The target is the bacterial small ribosomal subunit protein uS15: MSKVNDPSLNKLLKHDKDTGSSEAQIISMTGRINQLNEHFKHHKHDQASRRGLIKIVGKRRRLLKYLKSNDSDKYEQVIKSLDIRG

The starting design was a 66-residue minibinder: SAEELMDEFMAVMASAEDSTPEEIIAKASSLIDKMKKELEENGPLPEISFNLQVLINFKEQVESSQ

In silico complex, binder last:
Amino acid sequence: MSKVNDPSLNKLLKHDKDTGSSEAQIISMTGRINQLNEHFKHHKHDQASRRGLIKIVGKRRRLLKYLKSNDSDKYEQVIKSLDIRG
Amino acid sequence: SAEELMDEFMAVMASAEDSTPEEIIAKASSLIDKMKKELEENGPLPEISFNLQVLINFKEQVESSQ
Repeated sequence: MSKVNDPSLNKLLKHDKDTGSSEAQIISMTGRINQLNEHFKHHKHDQASRRGLIKIVGKRRRLLKYLKSNDSDKYEQVIKSLDIRG
Repeated sequence: SAEELMDEFMAVMASAEDSTPEEIIAKASSLIDKMKKELEENGPLPEISFNLQVLINFKEQVESSQ
């Protein structure tokens, strides 16, 4: 029974397992969106990439809504992380 | 209102394949102004901020393709 296994560690582990996948997906999708935006600067007529961009933006929107409704603290952490990476 | 702007953003992006360059530029310009105003009035709205950059880049791509 160490203090490392106390409620703060359990909260962190449970929090990561419940929303960590959503956070990782949102961050990954944001990186993909940024790459597609740069791609459009070099490939102005790539309709397939535009369709892919639209799908990723929509998926990110849905995950962000989910996170905001189910774990506002993690939502704020994700938003802050995206600001730093952006 | 932010929800409505995001719905409009998705609609503009989805209609791009079926729209003329002039229609896309007009719709994008109007929506960019609305999004900037929303951010100014209501502060940082992450979904709006993220997609504003996407929309600006898209409009520029369409303009330079003409």

The site on uS15 was mostly helical. It combined hydrophobic side chains, including F40, I54, V57, L64 and I79, with positively charged ones, including R50, R51, R60, R61 and K65. The binder met this surface with its first and third helices.

All structures and outcomes here were computed rather than measured, so every effect on binding is a prediction. Each mutant was made from and compared with the template, meaning the best design up to that point.

## Mutant 1: Q53K

The binder received the edit Q53K in its third helix, and the predicted outcome for binding was a large improvement. The glutamine had made no consistent contact, whereas the lysine hydrogen-bonded to target N34 and the backbone of target G86. Its longer reach probably put these polar partners within range. This mutant became the template.

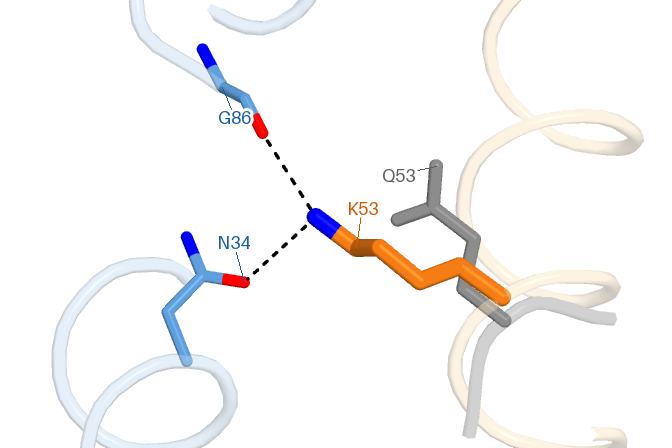
Q53K beside target N34 and G86, with the old side chain in gray, the new one in orange and target residues in blue. The close-ups each come from a single predicted structure, whose polar contacts are dashed; the text counts only contacts that most of the models share.

## Mutant 2: Q61S

Upon the edit Q61S, the complex was predicted to form less readily. Both side chains lay against target F40 from late in the binder's third helix, but the shorter serine may have covered the ring less well. Elsewhere, binder E3 lost its salt bridge to target K68. The template kept Q61.

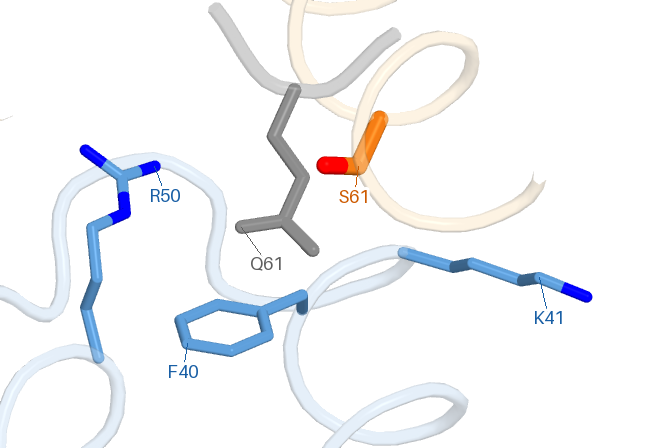
Q61S with target F40, K41 and R50.

## Mutant 3: F50W

The bottom line on F50W was poorer predicted binding. From the third helix, the phenylalanine had rested against target T30, I33 and R60. Tryptophan kept target R60 but otherwise met L64, I79 and L82, while contacts shifted along the binder's first helix. The larger ring may have fitted only by disturbing other parts of the interface, and the edit was dropped.

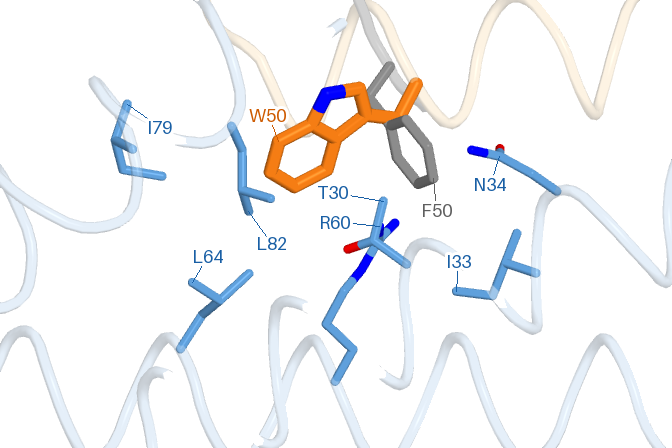
F50W among target T30, I33, N34, R60, L64, I79 and L82.

## Mutant 4: E47K

With E47K in place, predicted binding fell sharply. This third-helix glutamate had formed a salt bridge with target R60 and leaned on target L64 and I79. The mutant could not be placed reliably on the target, plausibly because reversing the charge turned attraction to an arginine into repulsion. The template kept E47.

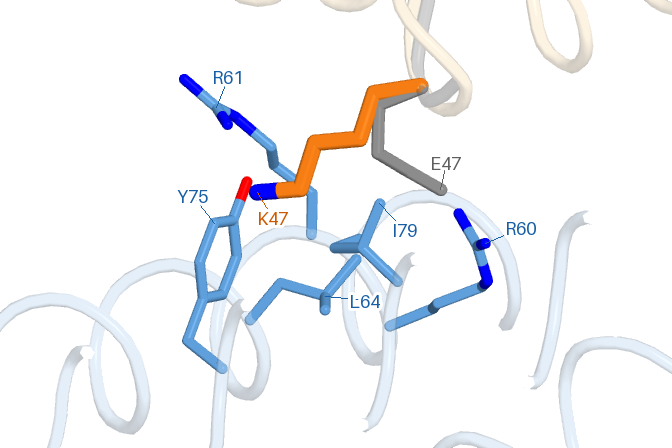
E47K overlaid on the template's pose, near target R60, R61, L64, Y75 and I79.

## Mutant 5: F58W

Taken alone, the F58W mutant was expected to bind less tightly than the template. Either ring at this third-helix position lay against target R50, as aromatic groups often do with arginine. Binder E3, E47 and F50 all lost contacts, however, suggesting that the extra bulk nudged the binder out of position. The edit was set aside.

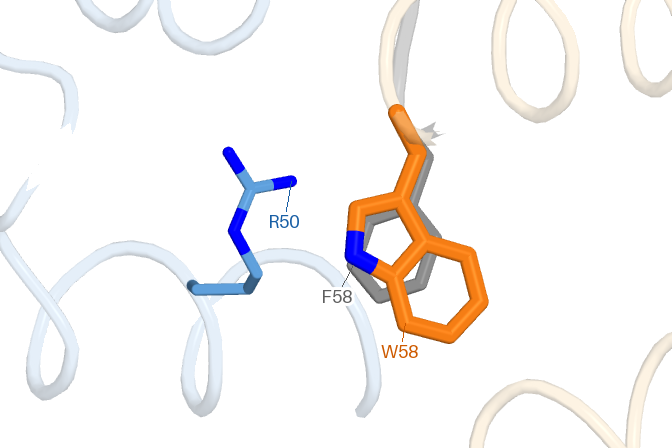
F58W next to target R50.

## Mutant 6: M13Y

The call for M13Y was that predicted binding went far down. In the first helix, methionine had nestled against target L53 and I54, but tyrosine left the binder without a dependable bound arrangement. A rigid ring with a polar tip probably suited this hydrophobic patch less well than a flexible chain. The template kept M13.

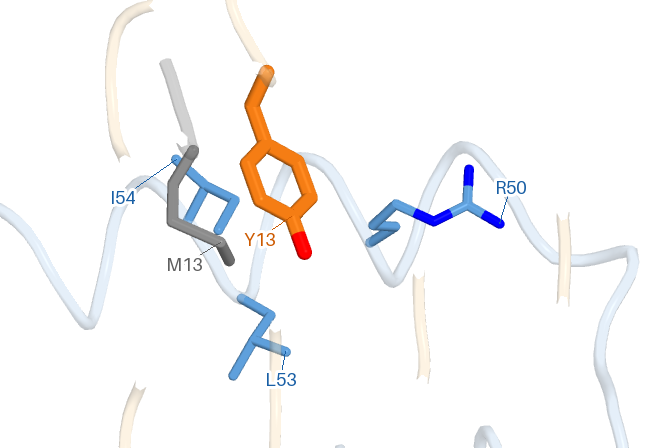
M13Y with target R50, L53 and I54.

## Mutant 7: M6I

The edit M6I was made in the first helix, and the computed result was an improvement in binding. Isoleucine pressed against target R61 just as methionine had, while binder M10 lost touch with target G58. These contacts did not explain the gain. M6I joined Q53K in the new template.

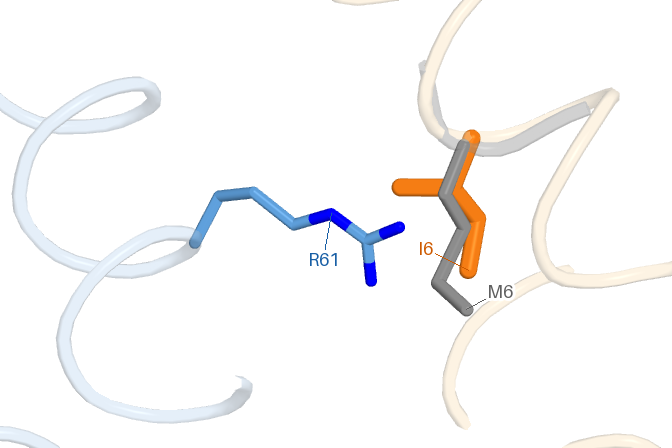
M6I beside target R61.

## Mutant 8: I24W

After the edit I24W, the modelled complex formed less readily. Neither side chain held a lasting contact with the target from this second-helix position, so the effect was probably indirect, perhaps through the binder's own packing. Binder M13 lost target I54, and binder E47 switched its salt bridge from target R60 to R61. The template was unchanged.

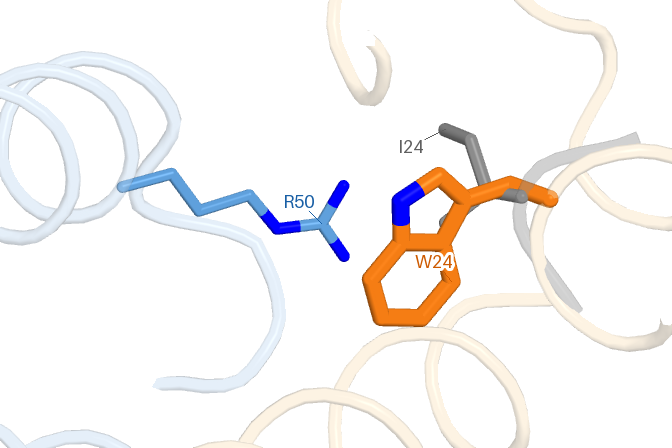
I24W shown with target R50.

## Mutant 9: F58D

For F58D, the bottom line was much poorer predicted binding. The ring that had covered target R50 was gone, and no trustworthy placement of the binder emerged. Aspartate can pair with arginine, but a broad nonpolar face apparently mattered more here than an opposite charge. The template kept F58.

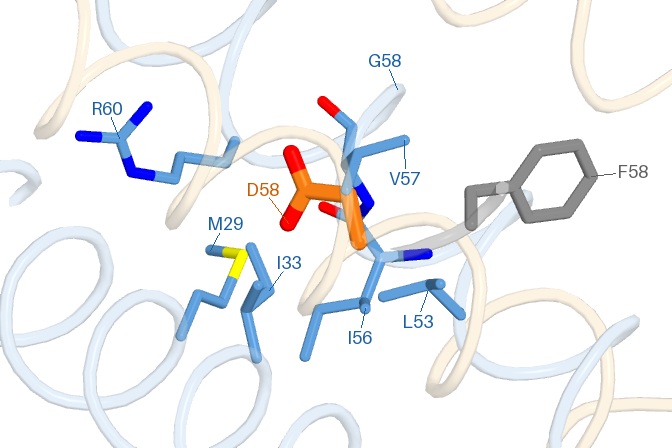
F58D overlaid on the template's pose, with target M29, I33, L53, I56, V57, G58 and R60.

## Mutant 10: D7L

With D7L in the first helix, predicted binding dropped steeply. The aspartate had made a salt bridge to target R61, and the mutant's position on the target was uncertain. Leucine cannot balance a charge, which probably left the arginine less well matched at the interface. The edit was not kept.

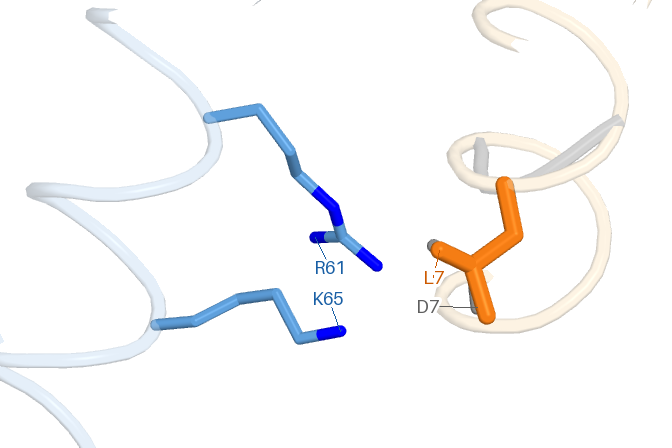
D7L superimposed on the template's pose, near target R61 and K65.

## Mutant 11: F50D

On its own, F50D was predicted to make the binder hold far less tightly than the template. Aspartate traded the ring's packing against target T30, I33 and R60 for a salt bridge to that arginine. Meanwhile, binder E47 lost its own bridge to target R60. The new charge pair thus seemed only to replace an existing one, at the cost of hydrophobic contact. The template kept F50.

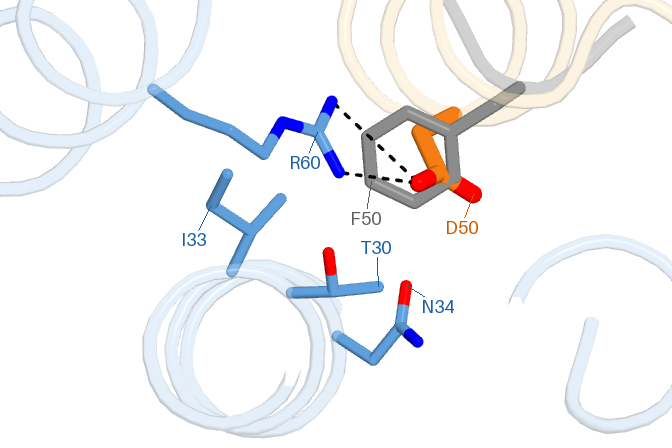
F50D with target T30, I33, N34 and R60.

## Mutant 12: M13I

On M13I, the computed call was that binding went down sharply. Methionine had spanned target L53 and I54, while isoleucine reached only I54. Together with the tyrosine result, this suggested that the position needed length and flexibility as well as hydrophobicity. The same substitution had helped at binder position 6, but here it was discarded.

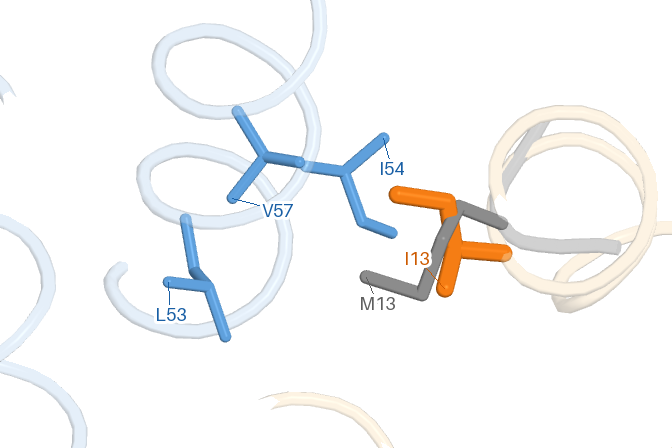
M13I beside target L53, I54 and V57.

## Mutant 13: E3K

The edit E3K was introduced near the start of the first helix, and the predicted outcome was a large decline in binding. Glutamate had formed salt bridges with target R61 and K68. With lysine there was no reliable model of the complex, likely because a positive charge now faced those positive residues. The template kept E3.

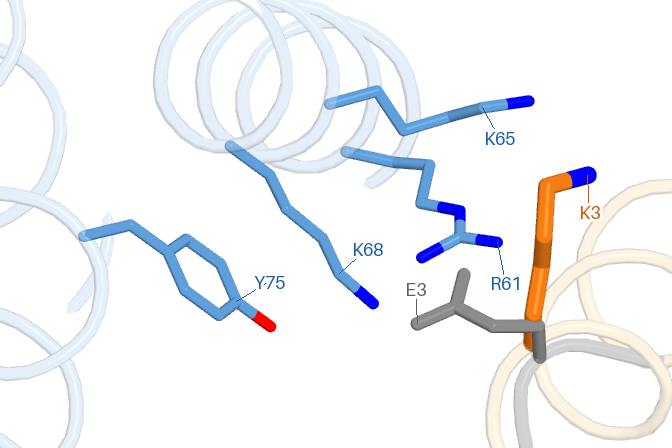
E3K overlaid on the template's pose, with target R61, K65, K68 and Y75.

## Mutant 14: F58E

Upon the edit F58E, the complex was expected to form far less readily. Replacing the ring that lay on target R50 again left the binder's placement unresolved. Glutamate reaches farther than aspartate, so the trouble with an acid here probably went beyond length. The edit was dropped.

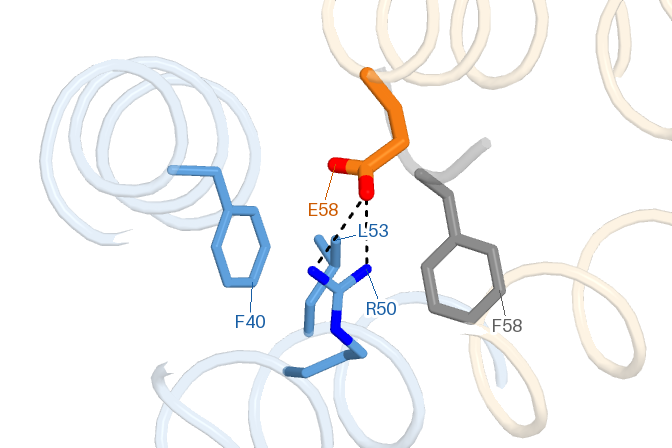
F58E with target F40, R50 and L53.

## Mutant 15: V54N

The verdict on V54N was much poorer predicted binding. This third-helix valine had only grazed target I33, N37, L53 and V57, yet the mutant had no well-defined bound position. Asparagine may have been costly to bury in these mostly hydrophobic surroundings, and it is also a poor helix former. The template kept V54.

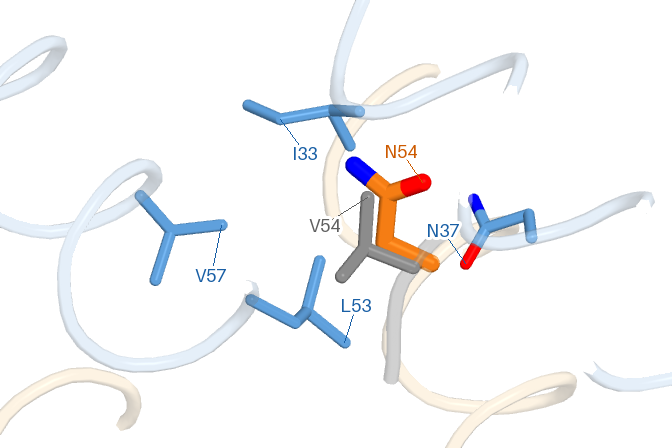
V54N superimposed on the template's pose, among target I33, N37, L53 and V57.

## Mutant 16: F50S

With F50S in place, computed binding fell a long way. Serine hydrogen-bonded to target R60 but gave up the ring's packing against target T30, I33 and R60, and binder E47 lost its salt bridge to that arginine. As with aspartate, a polar contact apparently could not make up for the missing ring. The edit was not carried forward.

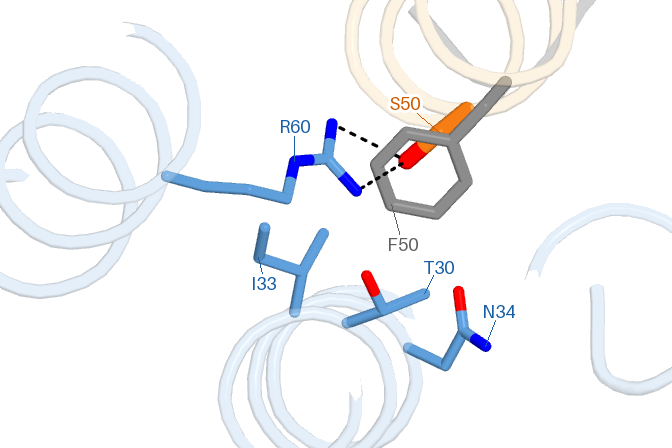
F50S near target T30, I33, N34 and R60.

## Mutant 17: M10V

Taken alone, the M10V mutant was predicted to bind more tightly than the template. In the first helix, methionine had touched target V57 and R61, whereas valine sat against target G58 and R61. Glycine has no side chain, so a compact partner may have let the helices settle together.

The binder's third helix also changed partners. Its E47 moved from target R60 to R61 and hydrogen-bonded to target Y75, while its F50 left target T30 and I33 and gained target L82. The edit was kept.

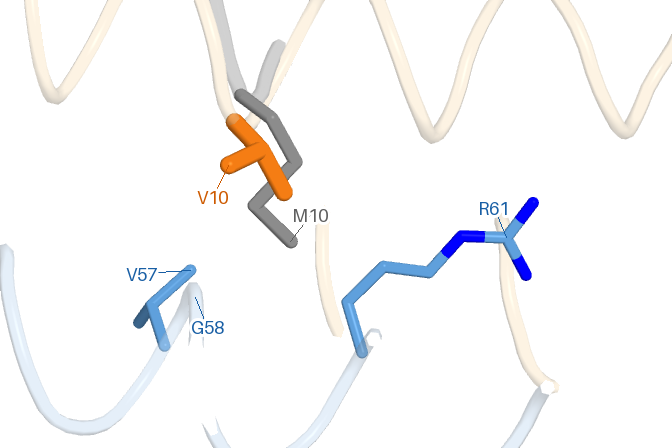
M10V beside target V57, G58 and R61.

## What uS15 wants from a binder

The best design combined Q53K, M6I and M10V, and ranked far above the start in predicted binding: SAEELIDEFVAVMASAEDSTPEEIIAKASSLIDKMKKELEENGPLPEISFNLKVLINFKEQVESSQ

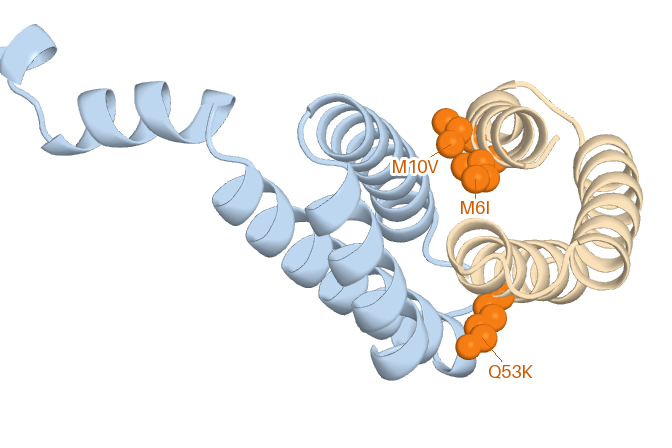
The whole final complex, with the target in pale blue, the binder in pale orange and the side chains changed by Q53K, M6I and M10V as orange spheres.

The predictions favored acidic side chains at binder positions 3, 7 and 47. In the final model they converged on target R61, with binder E3 also reaching target K68 and binder D7 reaching target K65. Lysine was strongly favored over glutamine at binder position 53, although its hydrogen bonds were no longer evident in the final model, leaving the reason uncertain.

The nonpolar positions were particular about shape. On the binder's first helix, the predictions favored compact, branched side chains at 6 and 10, against target R61, and flexible methionine at 13, across target L53 and I54. On its third helix, they favored valine over asparagine at 54 and phenylalanine at both 50 and 58. Binder F50 ended up against target R60, L64, I79 and L82, and binder F58 against target R50.

The binder edits to avoid, by these predictions, were removing or reversing the interface's negative charges, putting tryptophan at 24, 50 or 58, and shortening Q61 to serine. Replacing either of those phenylalanines with an acid also fared very badly, even next to an arginine. Overall, the predictions favored a binder that paired some of the target's positive charges with acids and covered others with closely fitting nonpolar side chains.